The target was a ubiquitin-like domain-containing protein from Rummeliibacillus.

Target sequence, possibly a single domain: MNHKRVTIDFMQSGGGNYDIAISQKMTVKQLLQSLAASLHTSIDLNSVIKLPLKQKTMMPEDRFMDYSISNGELLVVYSEQDKKGES

Starting antibody Fv, with each chain numbered sequentially: VH: EVQLVESGGGLVQPGGSLRLSCAASGYTFRNNSMHWVRQAPGKGLEWVGMIYPGWGVTRFNPNFKDRFTISADTSKNTAYLQMNSLRAEDTAVYYCATRIGNVNGVNYWGQGTLVTVSS VL: DIQMTQSPSSLSASVGDRVTITCKSSQSLDDDDDDDDPIAWYQQKPGKAPKLLIYWASSLQSGVPSRFSGSGSGTDFTLTISSLQPEDFATYYCQQKDASSVTFGQGTKVEIK

Backbone model:
Amino acid sequence: MNHKRVTIDFMQSGGGNYDIAISQKMTVKQLLQSLAASLHTSIDLNSVIKLPLKQKTMMPEDRFMDYSISNGELLVVYSEQDKKGES
Amino acid sequence: EVQLVESGGGLVQPGGSLRLSCAASGYTFRNNSMHWVRQAPGKGLEWVGMIYPGWGVTRFNPNFKDRFTISADTSKNTAYLQMNSLRAEDTAVYYCATRIGNVNGVNYWGQGTLVTVSS
Amino acid sequence: DIQMTQSPSSLSASVGDRVTITCKSSQSLDDDDDDDDPIAWYQQKPGKAPKLLIYWASSLQSGVPSRFSGSGSGTDFTLTISSLQPEDFATYYCQQKDASSVTFGQGTKVEIK
């Protein structure tokens, strides 16, 4: 019911940007699992989601409703592989 | 099979320190949250805190944040609870428990280790 | 900052009885949505670790008998044992979480009448 329209950014993981609607009751892990299925690709389900506009990081078991997500929010998917790629 | 084994409990004097260990096996330790939950004799369950081992991120019950720390060593599949400035009311059985799969609770538990704080 | 209140604190029942335990949260964690509430239920026998029974308010954990069921939404949740068995005499806890913490109810002890 409480869906928000957001942008998913896989830039650090080598992927693209996607504009989607998310349910606020989903966890990060549930969203990533759904995205992997929809995009027919493998996503590390232990990835975190960074919220640059709020300077927060969502852990895999966190729900979006716990972070006051707004329409237009940017969600940056950040994997352990992305962590290894930072200088 | 998933196994969690706590160790390091025992008798300690008030003001003392103790480190508990939780050795994990049978699953991907670094990918699953690890929780510490305690239970005083005859009392209910009290969440102490947790760690995401792969990320090093911790969260705490505010009652313990000043005195307790949680850490993990992913090379040893072991989580730790460091308890400082112990008080008599910290006497309890301490459990580690992990969350595996898409559940909102902890579904695998150790058998607990007893900590007794007494002079 | 969630408080969880279980009712009753204890009860006496006979084998075959229907048992109902309630858990009330000080505030709803899900606005207007009720199917995926972050409530869990646990069983604990003396000298043993707790065992997860129900997750997401109504989903049965693998290996848990079907006589256990969960229901409710918003602030009010119920664990039901449809026909009490000898192995069901134990203490039951509810649990909720938010982004920062995990909170257990105070427990409900189910005893032999």

All structures were modeled, and the effects on binding were estimated from them without experimental testing.

## Candidate 1

Mutating heavy-chain R to H at position 30, R to N at position 59 and N to T at position 102, plus light-chain W to L at position 56, greatly weakened predicted binding. Heavy-chain R30 and R59 had formed salt bridges with target E80 and D62, heavy-chain N102 had hydrogen-bonded to target Q30, and light-chain W56 had rested against target T27. The variant could not be placed reliably on the target. Removing the charge pairs plausibly contributed, though no mutation could be singled out.

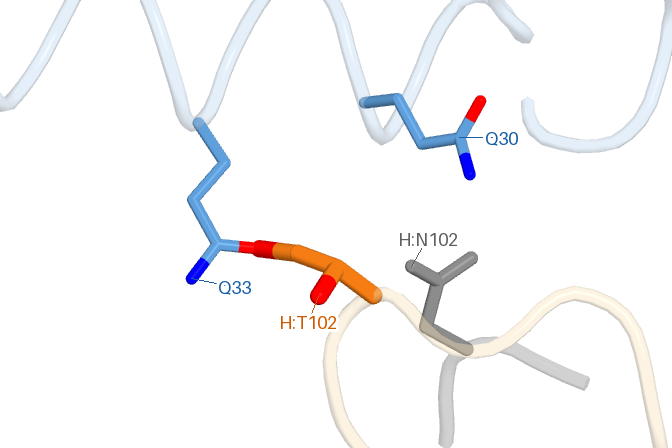
Heavy-chain N to T at position 102, with the old side chain gray, the new one orange, and target Q30 and Q33 blue. These views use one predicted model apiece and draw its polar contacts as dashes; the text goes by what most predictions agree on, which may be fewer bonds.

## Candidate 2

Carrying heavy-chain R to F at position 59, the binder formed a far weaker predicted interaction than the current lead, still the starting design. The arginine had lain against target M59 while pairing with target D62. Phenylalanine offered hydrophobic surface without charge and gave no dependable bound structure, suggesting that the salt bridge mattered.

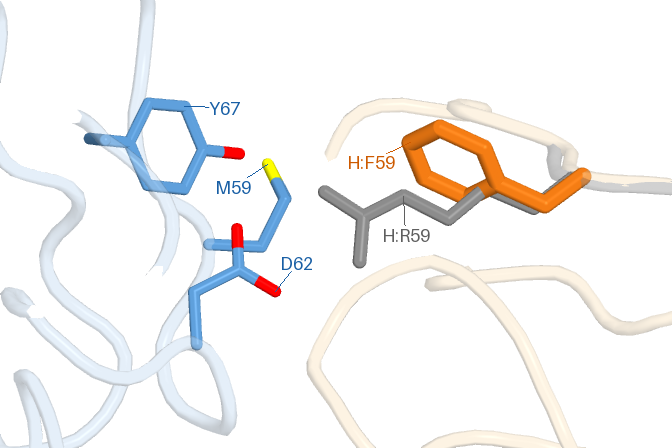
Heavy-chain R to F at position 59, overlaid on the earlier design's pose beside target M59, D62 and Y67.

## Candidate 3

One change was made: light-chain A to G at position 99. The predicted outcome was better binding, and this became the current lead. Alanine had contacted target D66 and Y67, whereas glycine only grazed D66. Reduced contact did not explain the gain, although glycine's flexibility may have suited the loop as it then stood.

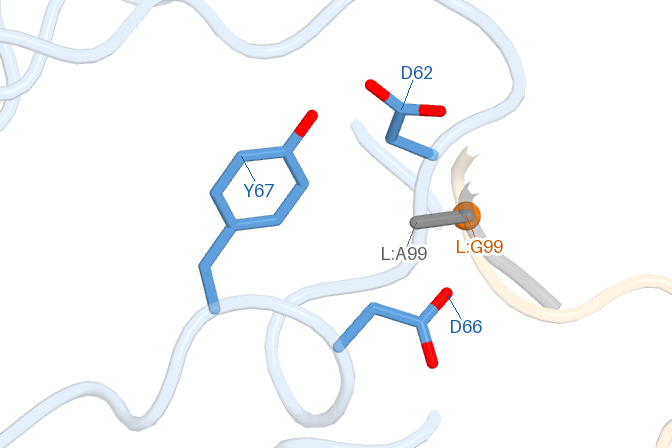
Light-chain A to G at position 99, near target D62, D66 and Y67.

## Candidate 4

With heavy-chain G to Y at position 54, the binder was expected to grip the target far more loosely than the current lead. This CDR-H2 glycine had sat just within reach of target E80 and K83. With tyrosine, no clear binding position emerged, perhaps because the ring lacked room or the loop needed a backbone shape that favors glycine.

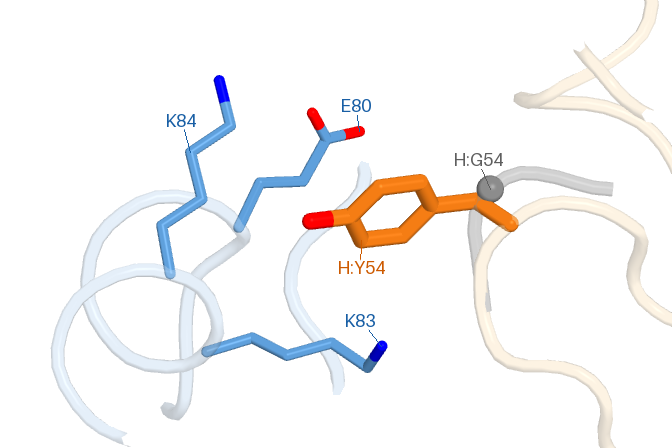
Heavy-chain G to Y at position 54, near target E80, K83 and K84.

## Candidate 5

Heavy-chain N to D at position 102 was predicted to leave the binder better able to bind, and it was carried forward. In the current lead, this CDR-H3 asparagine had only brushed target Q30 and Q33. Aspartate settled against Q30 and hydrogen-bonded to it. A carboxylate of similar size but greater strength as a hydrogen-bond acceptor probably suited the glutamine's amide.

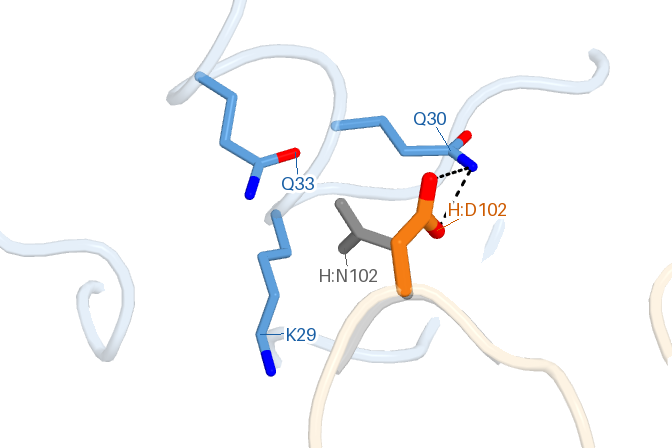
Heavy-chain N to D at position 102, near target K29, Q30 and Q33.

## Candidate 6

After heavy-chain N to L at position 104 and V to F at position 106, with light-chain K to R at position 97 and D to T at position 98, the modeled interface was plausibly more stable. All four mutations were kept.

Light-chain K97 had paired with target D62 and D66, whereas arginine lay against target E61 and formed a salt bridge there. The other positions had lacked lasting target contacts. Now heavy-chain L104 grazed target T27 and E61, light-chain T98 grazed target R63 and D66, and heavy-chain F106 remained unengaged. Backbone hydrogen bonds also appeared from heavy-chain R30, N31 and S33 to target N46, K29 and E61, respectively. This suggested better overall seating, which could not be credited to any one mutation.

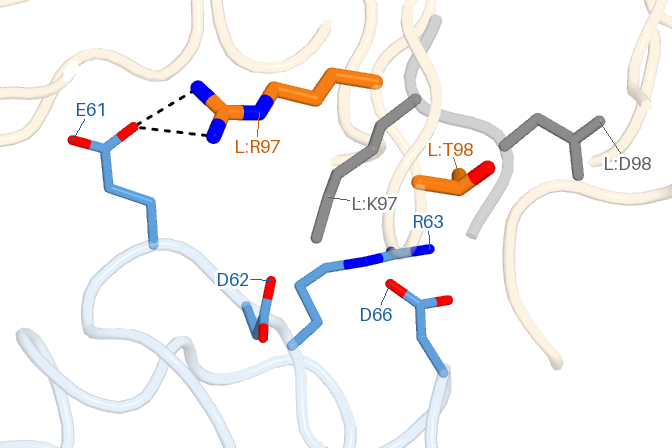
Light-chain K to R at position 97 and D to T at position 98, near target E61, D62, R63 and D66.

## Candidate 7

Light-chain D to Q at position 34 had essentially no effect on predicted binding and was not kept. A salt bridge with target K25 gave way to a glancing contact. Neighboring aspartates in the acidic CDR-L1 loop may have been enough to satisfy that lysine.

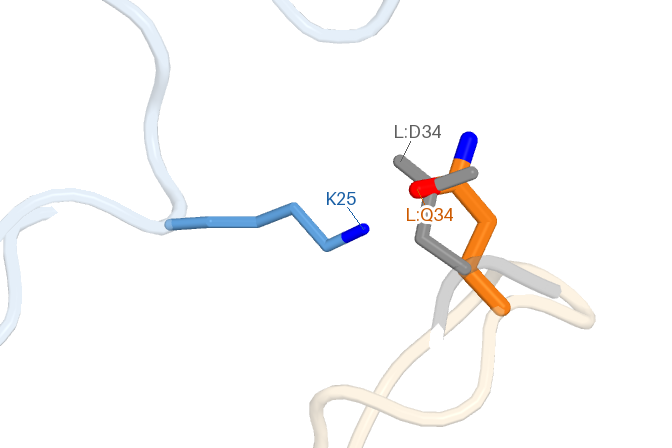
Light-chain D to Q at position 34, near target K25.

## Candidate 8

Carrying heavy-chain S to K at position 33, the binder formed a much weaker computed interaction than the current lead. Serine had hydrogen-bonded to target E61 through both backbone and side chain. Although lysine complemented the glutamate's charge, it yielded no trustworthy complex. It was probably too long for a site already shared with heavy-chain R99 and light-chain R97.

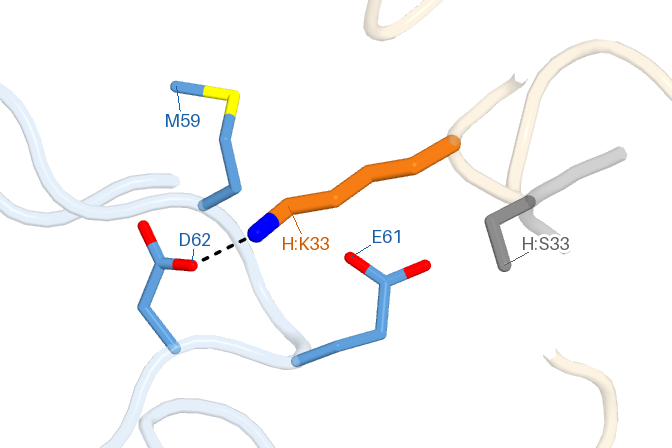
Heavy-chain S to K at position 33, near target M59, E61 and D62.

## Candidate 9

The mutation was heavy-chain Y to V at position 52. The outcome was a steep decline in predicted binding. The tyrosine had spread across target M59, P60 and E61, while the valine variant's placement was uncertain. A short, branched side chain presumably could not cover that stretch of loop.

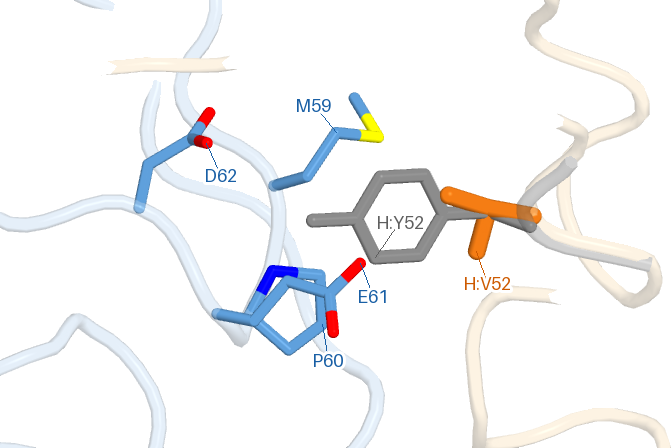
Heavy-chain Y to V at position 52, near target M59, P60, E61 and D62.

## Candidate 10

Once heavy-chain S to K at position 33 and R to I at position 59 were combined with light-chain P to Y at position 38 and T to N at position 98, the expected grip was far looser than the current lead's. Light-chain P38 had rested on target R63, and light-chain T98 had skimmed target R63 and D66. The new contacts could not be resolved. Heavy-chain K33 had already been damaging alone, and isoleucine could not pair with target D62, so the light-chain mutations could not be judged separately.

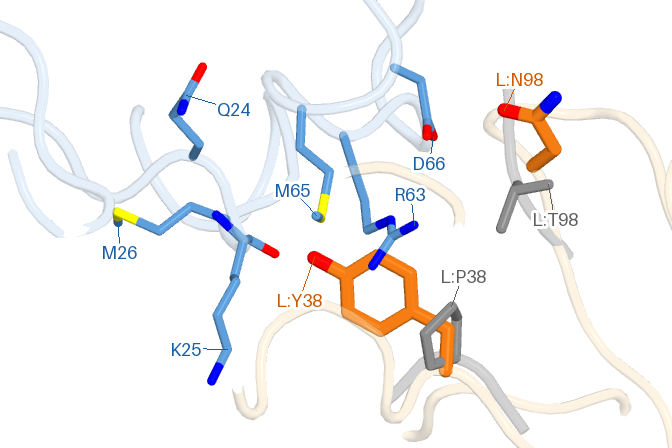
Light-chain P to Y at position 38 and T to N at position 98, overlaid on the earlier design's pose near target K25, R63, M65 and D66.

## Candidate 11

Heavy-chain N to Y at position 31, V to T at position 57 and R to I at position 99, with light-chain R to Y at position 97, were predicted to leave the binder far less able to bind. Heavy-chain Y31 and T57 still contacted target N46 and M59, respectively, but the backbone hydrogen bonds from heavy-chain positions 30 and 31 disappeared.

Both arginines had formed salt bridges with target E61. Their replacements still touched it, light-chain Y97 hydrogen-bonded to it, and heavy-chain L104 pressed closer. Heavy-chain I99 also removed a positive charge near target K29. Losing the charge partners of E61 plausibly outweighed these gains, although that loss was not tested alone.

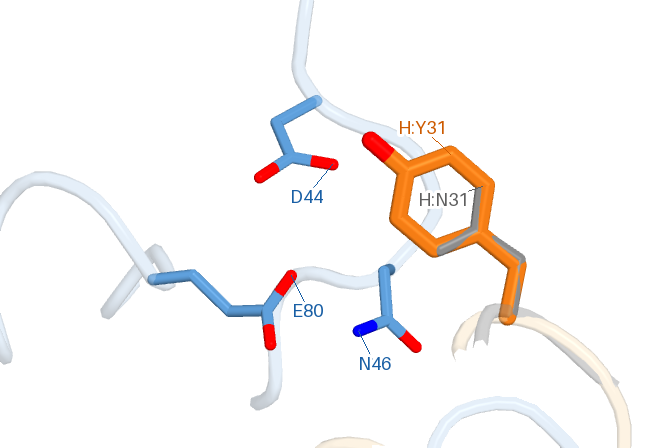
Heavy-chain N to Y at position 31, near target D44, N46 and E80.

## Candidate 12

After heavy-chain Y to W at position 52, the modeled interface was plausibly less stable. Tryptophan still covered target M59, P60 and E61 and added a hydrogen bond to E61. However, heavy-chain R30, N31 and S33 lost their backbone hydrogen bonds to the target, suggesting that the larger ring unseated neighboring CDR-H1.

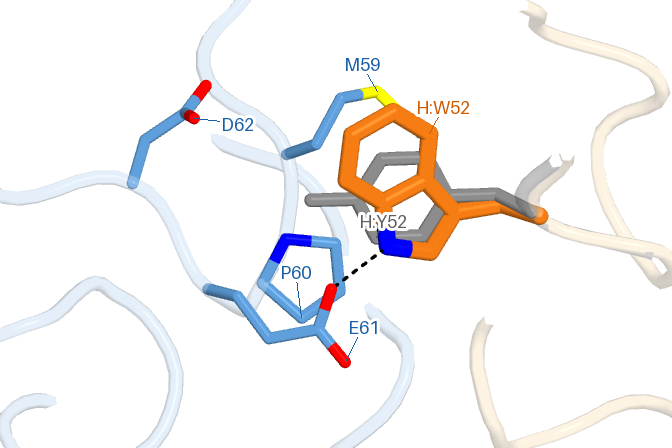
Heavy-chain Y to W at position 52, near target M59, P60, E61 and D62.

## Candidate 13

Light-chain G to A at position 99 improved predicted binding, and this became the current lead. The restored alanine retained the backbone hydrogen bond that glycine had by then formed with target D66, and added packing against target D62, D66 and Y67. Heavy-chain L104 also settled onto target E61, and light-chain D31 hydrogen-bonded to target N2. The contrast with candidate 3 suggested that intervening mutations, perhaps those at light-chain positions 97 and 98, had changed what fitted here.

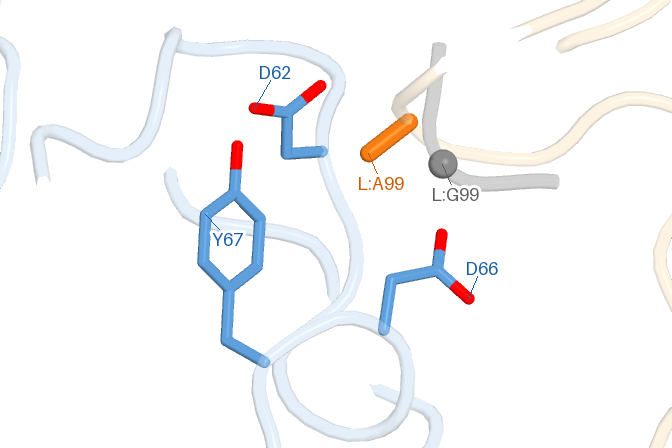
Light-chain G to A at position 99, near target D62, D66 and Y67.

## Candidate 14

Carrying light-chain A to L at position 99, the binder formed a weaker predicted interaction than the current lead. Leucine touched the same target residues but lost the backbone hydrogen bond to D66. Heavy-chain R59 and D102 also lost hydrogen bonds to target Y67 and Q30, and heavy-chain L104 eased off target E61. The extra bulk may have shifted the binder.

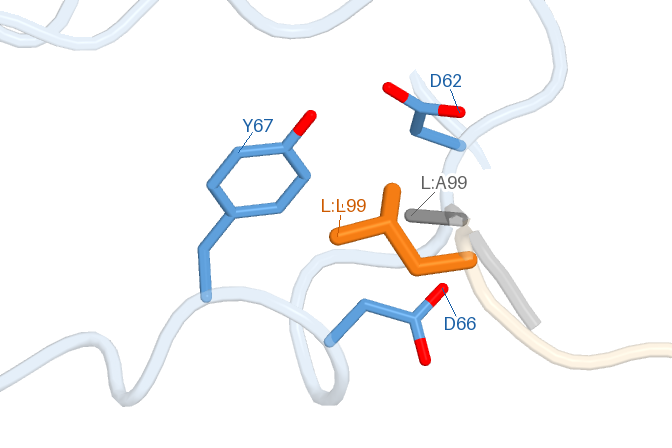
Light-chain A to L at position 99, near target D62, D66 and Y67.

## Candidate 15

Heavy-chain L to M at position 104 was combined with light-chain D to G at position 31, W to Y at position 56 and A to L at position 99. The predicted outcome was a decline in binding.

Heavy-chain M104 gave up leucine's packing against target T27 and E61 and merely grazed target R63. On the light chain, G31 lost the hydrogen bond to target N2, Y56 traded packing against target T27 and R63 for a hydrogen bond to target Q30, and L99 again lost its backbone bond to target D66. Heavy-chain R59 lost its bond to target Y67, light-chain D32 its salt bridge with target K25, and light-chain R97 its packing against target E61. Light-chain L99 probably contributed, having been unfavorable alone.

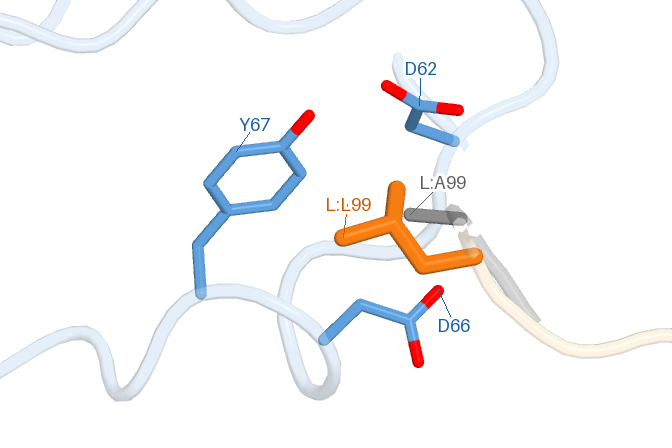
Light-chain A to L at position 99 in the combined variant, near target D62, D66 and Y67.

## Final design and target preferences

Candidate 13 was the best design, with a confidently modeled interface and far better predicted binding than the start. Its retained mutations were heavy-chain D102, L104 and F106 and light-chain R97 and T98.

Final sequence: VH: EVQLVESGGGLVQPGGSLRLSCAASGYTFRNNSMHWVRQAPGKGLEWVGMIYPGWGVTRFNPNFKDRFTISADTSKNTAYLQMNSLRAEDTAVYYCATRIGDVLGFNYWGQGTLVTVSS VL: DIQMTQSPSSLSASVGDRVTITCKSSQSLDDDDDDDDPIAWYQQKPGKAPKLLIYWASSLQSGVPSRFSGSGSGTDFTLTISSLQPEDFATYYCQQRTASSVTFGQGTKVEIK

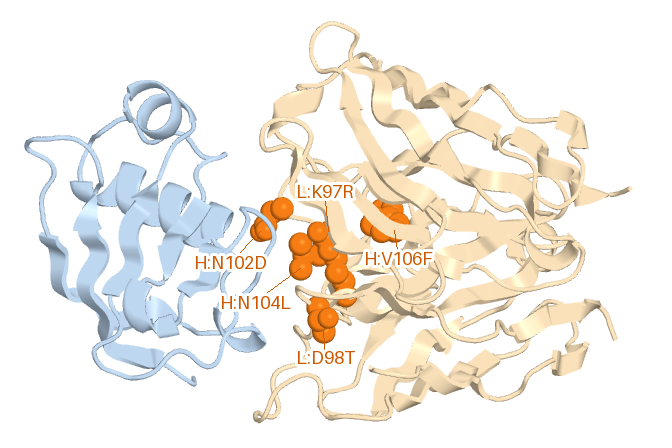
The final complex, with the target pale blue, the binder pale orange and side chains differing from the start as orange spheres.

The predictions favored complementary charges: heavy-chain R99 and light-chain R97 at target E61, heavy-chain R59 at target D62, and heavy-chain R30 at target E80. Light-chain aspartates surrounded target K25, with D34 apparently dispensable. Heavy-chain Y52, W55 and V57 supplied packing around target M59, while small hydrogen-bonding side chains, heavy-chain S33 and D102, suited target E61 and Q30. Light-chain position 99 favored a small residue, alanine in the final context.

The predictions argued against removing the arginines facing target E61 and D62, replacing heavy-chain Y52 with valine or tryptophan, and putting bulky side chains at heavy-chain positions 33 and 54 or light-chain position 99.